# Strand-edge recognition of a bacterial CBS domain containing protein

A tyrosine flanked by two glycines marks one β-strand of the target, a bacterial CBS domain containing protein. Its prospective partner is a 65-residue minibinder. All structures and effects described here come from computational prediction, with no laboratory measurement.

Target sequence: MKIEGEALLLRIFIGESDRVEGKLLYRKIVEILRENDIAGATVIRGIMGYGASSRIHTASILTLSGDLPVVIEAVDKEEKIKRVIPIIEKFITKGLITLEKVNVIKYI

Starting binder: MPTFRVTVTIDGVEKVRETEADSLILGIDEDENLKAFFISEEGVLKVTFGNVDEKDVSLDVEEVN

A model of the two together, with the target as the first chain:
Amino acid sequence: MKIEGEALLLRIFIGESDRVEGKLLYRKIVEILRENDIAGATVIRGIMGYGASSRIHTASILTLSGDLPVVIEAVDKEEKIKRVIPIIEKFITKGLITLEKVNVIKYI
Amino acid sequence: MPTFRVTVTIDGVEKVRETEADSLILGIDEDENLKAFFISEEGVLKVTFGNVDEKDVSLDVEEVN
Repeated sequence: MKIEGEALLLRIFIGESDRVEGKLLYRKIVEILRENDIAGATVIRGIMGYGASSRIHTASILTLSGDLPVVIEAVDKEEKIKRVIPIIEKFITKGLITLEKVNVIKYI
Repeated sequence: MPTFRVTVTIDGVEKVRETEADSLILGIDEDENLKAFFISEEGVLKVTFGNVDEKDVSLDVEEVN
């Protein structure tokens, strides 16, 4: 089966140690995505950042302490992504949220 | 807008990407793929350099100009 059609790629850039109500913010966001039936989310841990969000972070690939970026990616239908964005925005005080139009093709 | 040059060597294979961007984030996903996000007013460019699991990896980032 192929799933074809216009979809939105949601990207969220936040700090890995950001917290909301005692929880790690990136974990809270993944919970919100799942509670809102977003098909899946990929979490990419940053190892280095330059110039983004007024913060510059440098770390070796073997890790360093510090507040590095985390990137959360989710792809779903426009209606679902646009419905979840205002919920997520409530928890993000610093960071970046981007949208990109994509055409979904699924291999089976 | 500065130009970032990212040089990644994985098990002796070198890959170089040079792109104008306002900012740059390098990260590793759950499958151990090393990626870069170049962020600008035009959007986000994602580049995948390759899998780094149990490999010799070197990484260099330069702001050129």

Each mutant is built on, and compared with, the best design so far. Target residues are identified as such; all others belong to the binder.

## The pairing strand and its neighbours

The first mutant is D29G+L34K+F37Y+L59P. The starting design has no reliably modelled position on the target, so the old residues' contacts are unknown. As a result of these substitutions, predicted affinity decreases, and the start is retained. The mutant cannot be placed either, though glycine and proline may weaken its strands.

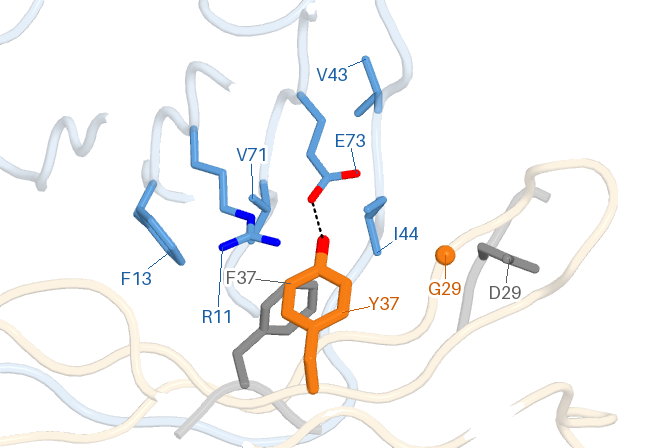
F37Y and D29G near target R11, F13 and I44, with old side chains gray, new ones orange and target residues blue. These views use one predicted model apiece and draw its polar contacts as dashes; the description keeps to bonds found in a majority of the models.

I25L+I28R replaces two isoleucines in the binder's third strand, again without known contacts. It leaves the predicted hold on the target tighter and is carried forward. A defined complex emerges: L25 nestles against target F13, L62 and P69, while R28 pairs its backbone with target R45. Leucine may fit this nonpolar patch better, but either substitution could be responsible.

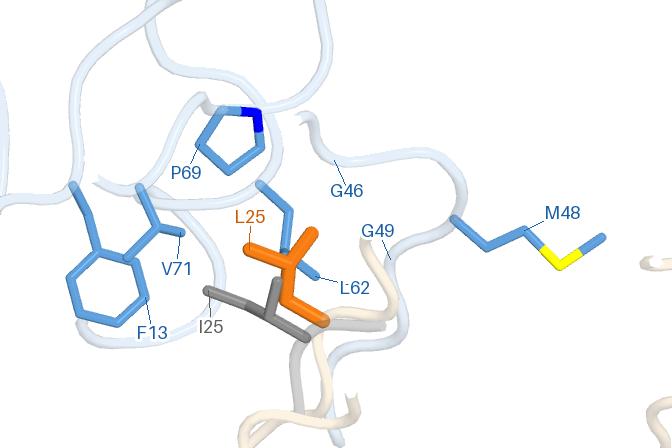
I25L among target F13, L62 and P69.

S23D changes a serine that grazes target Y50, G51, T58 and L62. With it, the binder is expected to bind much as before, and the mutant is set aside. The aspartate hydrogen-bonds to target S60 and touches target I61, so added contacts need not bring an advantage.

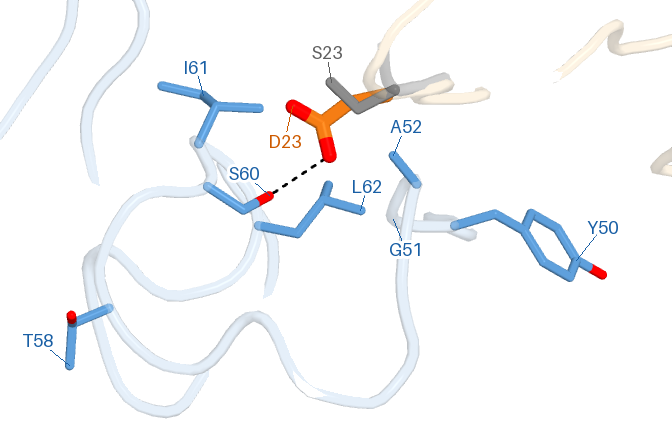
S23D beside target S60, I61 and L62.

D22E+S23D+K35Y+K46Q combines that substitution with three others. D22 pairs with the backbone of target A52, K35 rests on target I44, and K46 forms a salt bridge with target E73 close to the positive target R11. As a result of the set, predicted affinity increases greatly, and all four are kept. E22 and Y35 preserve the earlier contacts, D23 again meets target S60 and I61, and Q46 hydrogen-bonds to both target R11 and E73. A neutral amide plausibly serves this charged pair without lysine's repulsion, although its contribution is not isolated.

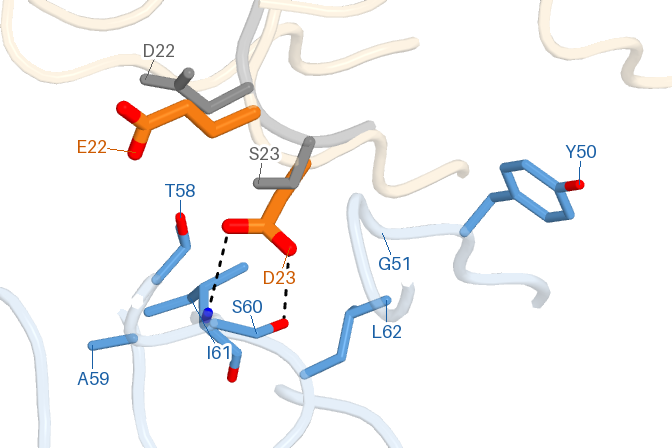
S23D and D22E near target Y50, G51, S60 and I61.

L25V+G27A alters the middle of the pairing strand, where L25 contacts target F13, G46 and P69 and G27 skims target residues 44 to 47. The pair leaves the predicted hold far looser, and the complex is no longer well defined. Valine may fall short of the patch, or alanine's methyl group may crowd the target strand.

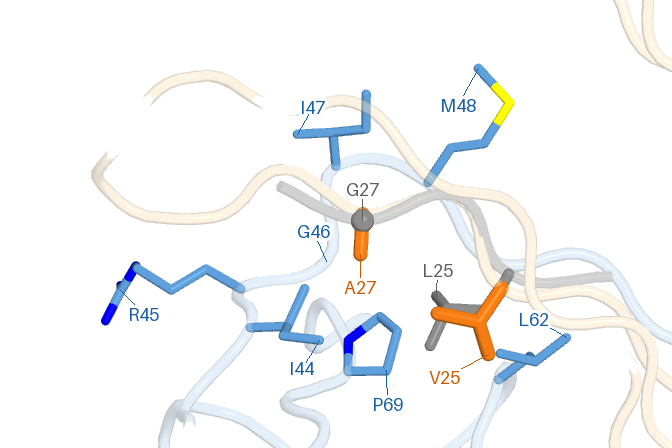
L25V and G27A beside target I44, G46 and P69.

In L26R+D29V, the outgoing leucine lies against target I47 and M48 and bonds to their backbone, while the aspartate touches target I44. With these substitutions, the binder is expected to bind far less avidly. No dependable arrangement remains, perhaps because charged arginine suits those nonpolar side chains poorly; D29V may also contribute.

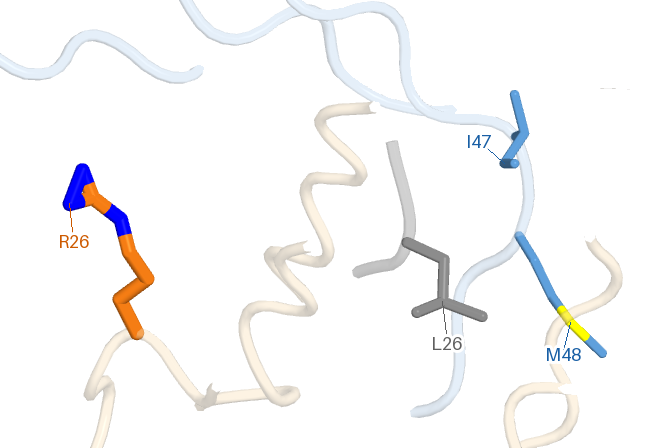
L26R laid onto the earlier design's pose, with target I47 and M48.

## The nonpolar surfaces along the target strand

L59I exchanges a sixth-strand leucine touching target M48 for its isomer. As a result, predicted affinity increases, and I59 is carried forward. It meets the same methionine, while D23 gains contact with target L62 and E63 with target A52. Isoleucine's preference for β-strands may steady this part of the binder.

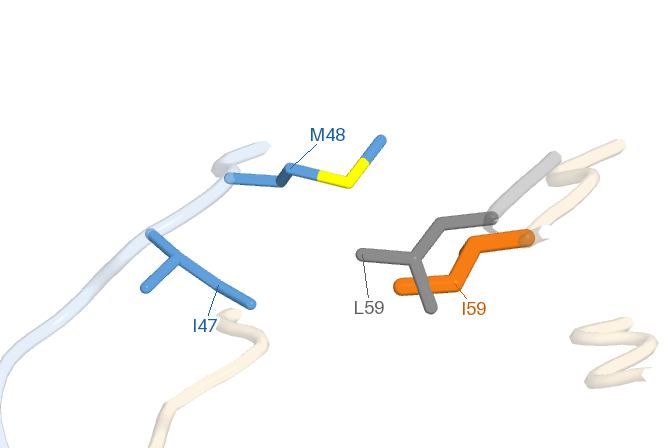
L59I next to target I47 and M48.

E22D+L25V+R28I+Y35F affects E22 beside target A52 and R55, L25 on the target's F13 patch, R28 along target R45, and Y35 on target I44. It leaves the modelled hold far looser, with no trustworthy placement. L25V has now appeared in two steep losses, which casts suspicion on it without isolating it.

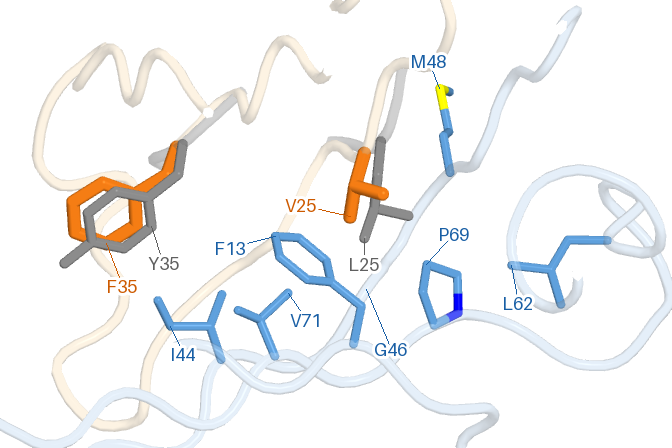
L25V and Y35F with target F13, I44 and P69.

F4M+L26F replaces a first-strand ring lying on target Y50 and G51, and the leucine on target I47 and M48. With both, the model suggests, the binder may well bind less avidly. F26 keeps the backbone pairing and reaches target Y50, but M4 finds no lasting partner and Q46 loses its bond to target E73. These losses may outweigh the added aromatic contact.

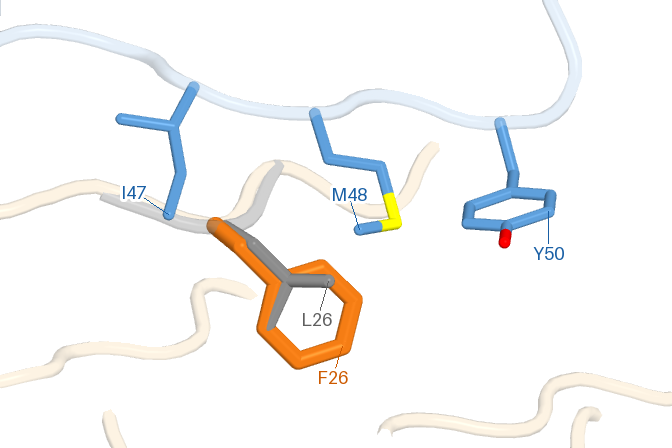
L26F beside target I47, M48 and Y50.

F4L+T48D changes the same ring, along with a fifth-strand threonine that has no consistent target contact. Computed affinity increases as a result, making this the best design so far. L4 touches target Y50 and A52, and E22 and D23 engage the target loop further at R55, I56 and S60. Leucine may let that loop settle closer. D48 remains unengaged, so contacts cannot explain any part it plays.

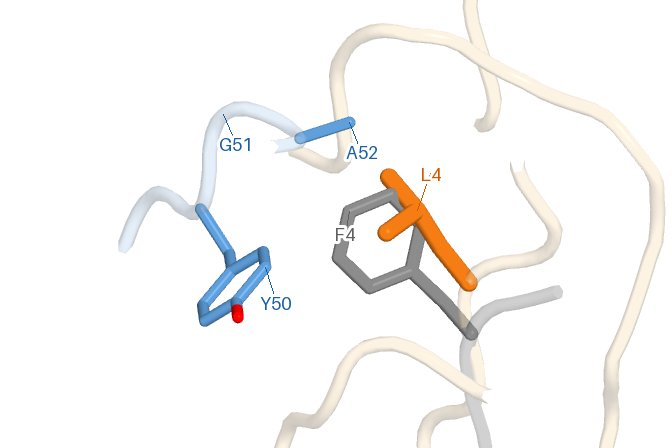
F4L near target Y50, G51 and A52.

F37L+E63D shortens two side chains: F37 spreads across target R11, F13, I44 and V71, while E63 lies against target Y50 and A52 and hydrogen-bonds to target S53 and S54. The pair leaves the predicted hold far looser. The binder's position becomes uncertain, possibly because leucine cannot cover the ring's footprint or aspartate cannot reach the serines.

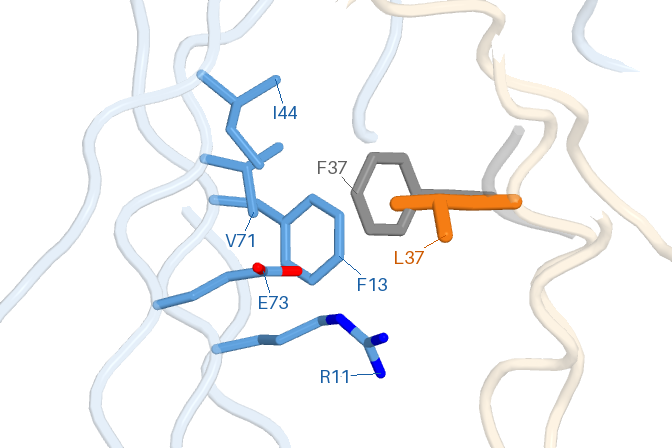
F37L among target R11, F13, I44 and V71.

G27V+R28W enlarges the glycine skimming the target strand and the arginine that pairs with target R45 and leans on target I47. With this pair, the binder is predicted to bind far less avidly and cannot be placed reliably. As with G27A, crowding at position 27 is plausible, but neither substitution is tested alone.

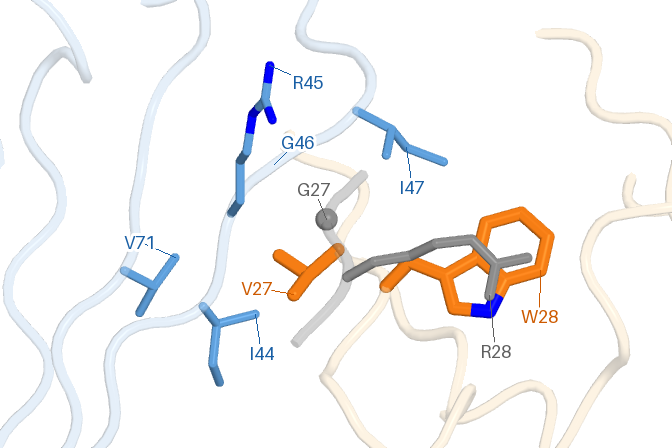
G27V and R28W along target I44, R45, G46 and I47.

L24A+L25M+E30N+V61A involves L24, paired with the backbone of target Y50; L25, on target F13, L62 and P69; E30, a loop residue brushing target V43; and V61, on target M48 and Y50. As a result of these changes, predicted affinity decreases sharply. A24 and N30 retain the old contacts, but M25 trades target L62 for V71, A61 loses target M48, and E22 sheds bonds to the target loop. A poorer nonpolar fit may be the cause.

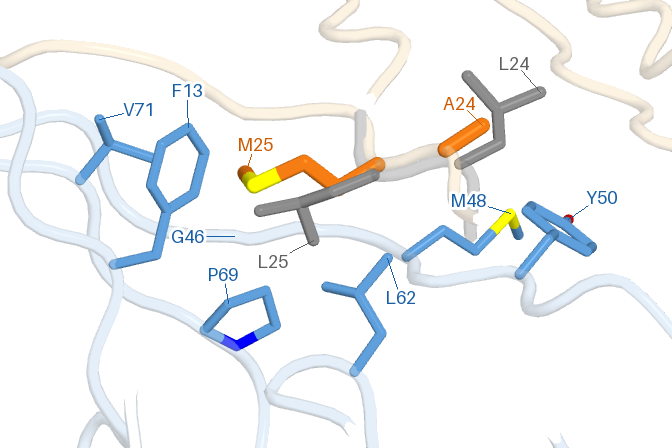
L25M and L24A with target F13, Y50, L62 and V71.

## The target loop beyond Y50

L4E+D23F+L26W+E30Q replaces L4 on target Y50 and A52, L26 on target I47 and M48, and E30 near target V43. It also removes D23, which forms a salt bridge with target R55 and hydrogen bonds with target S60 and I61. The combination leaves the computed hold far looser, without a credible complex. Lost polar bonds, added bulk and a charge beside the tyrosine could each contribute.

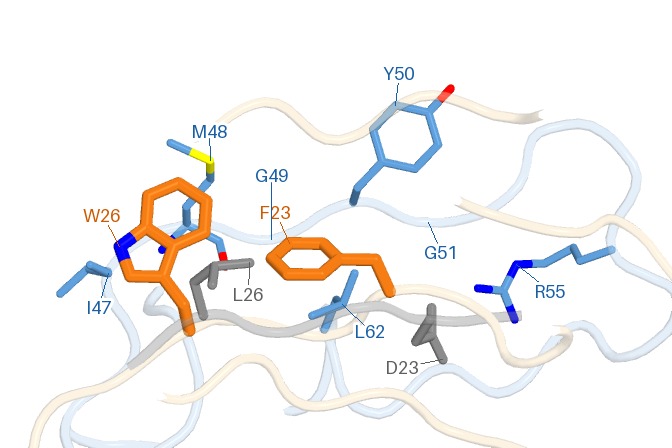
D23F and L26W laid onto the earlier design's pose, with target I47, M48, R55 and L62.

E22K+D23T+L25I+R28M changes both acids that form salt bridges with target R55, plus the residues resting on target F13 and I47. With these, the binder is expected to bind far less avidly. Backbone pairing survives at K22 and M28, but both salt bridges vanish, I25 misses target L62, and E41 parts from target H57. Placing lysine near the target's arginine probably disfavors the loop contact, though the other substitutions may share the blame.

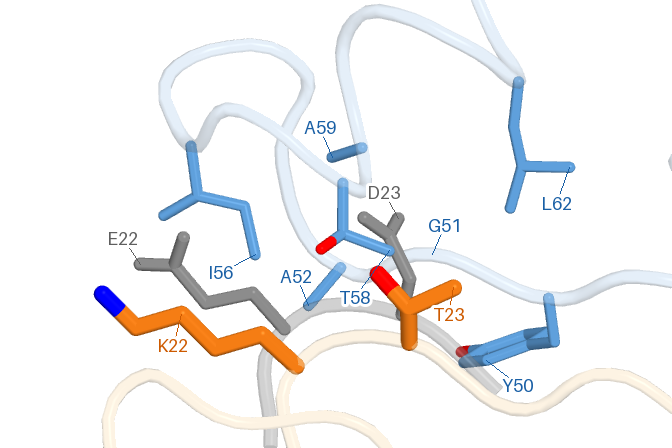
E22K and D23T near target A52, I56 and L62.

L24M+E63A alters the backbone partner of target Y50 and the glutamate bonded to target S53 and S54. Predicted affinity decreases steeply as a result. M24 keeps the pairing and adds contact with the tyrosine, but A63 only grazes that residue, and E22 loses its salt bridge to target R55. Together with the mutant containing E63D, this suggests that glutamate's reach and polarity both matter.

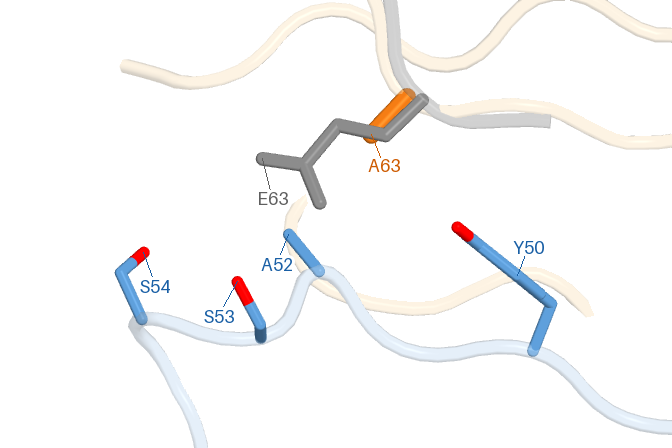
E63A beside target Y50, A52, S53 and S54.

E22F+E62L replaces the glutamate engaging target A52, R55 and I56, and another that scarcely meets target Y50. It leaves the predicted hold far looser. F22 retains only the backbone pairing with target A52, L62 has no stable partner, and E63 slips off target Y50 and A52. Losing the acid at position 22 seems the likelier cause.

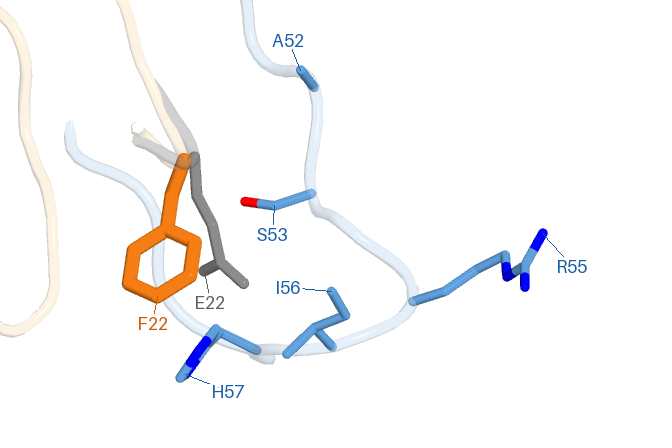
E22F near target A52, R55 and I56.

## The interface as a whole

The best design overall carries F4L+D22E+S23D+I25L+I28R+K35Y+K46Q+T48D+L59I. It is predicted to bind far better than the start, through a confidently modelled interface.

Final binder: MPTLRVTVTIDGVEKVRETEAEDLLLGRDEDENLYAFFISEEGVLQVDFGNVDEKDVSIDVEEVN

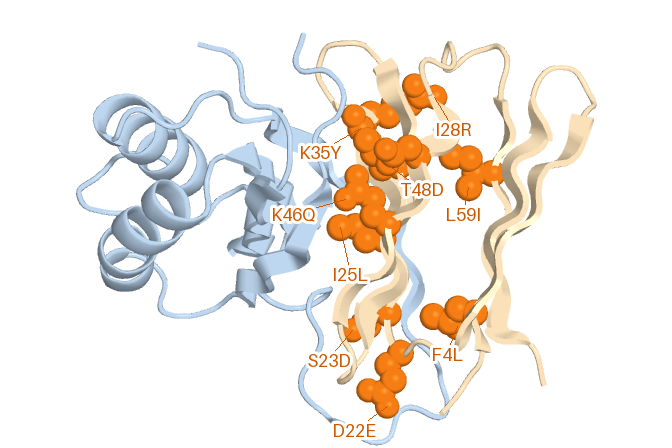
The final complex, with the target pale blue, the binder pale orange and side chains that differ from the start as orange spheres.

The predictions favor a binder that extends the target's sheet, pairing the backbone of residues 22, 24, 26 and 28 with the target from A52 back to R45. Nonpolar side chains surround this seam: leucine at 25 and phenylalanine at 37 around target F13, tyrosine at 35 on target I44, and the aliphatic L4, L26, I59 and V61 over target M48 and Y50. Of these, only I59 shows its benefit as a single substitution.

At the margins, the favored side chains are polar: acids at 22 and 23 for target R55 and its loop, glutamate at 63 for target S53 and S54, and neutral glutamine at 46 between target R11 and E73. Judging from combined substitutions, the predictions disfavor replacing glycine at 27 or leucine at 25, adding charge or bulk at 26, shrinking 37, 61 or 63, and removing the acids that face the loop.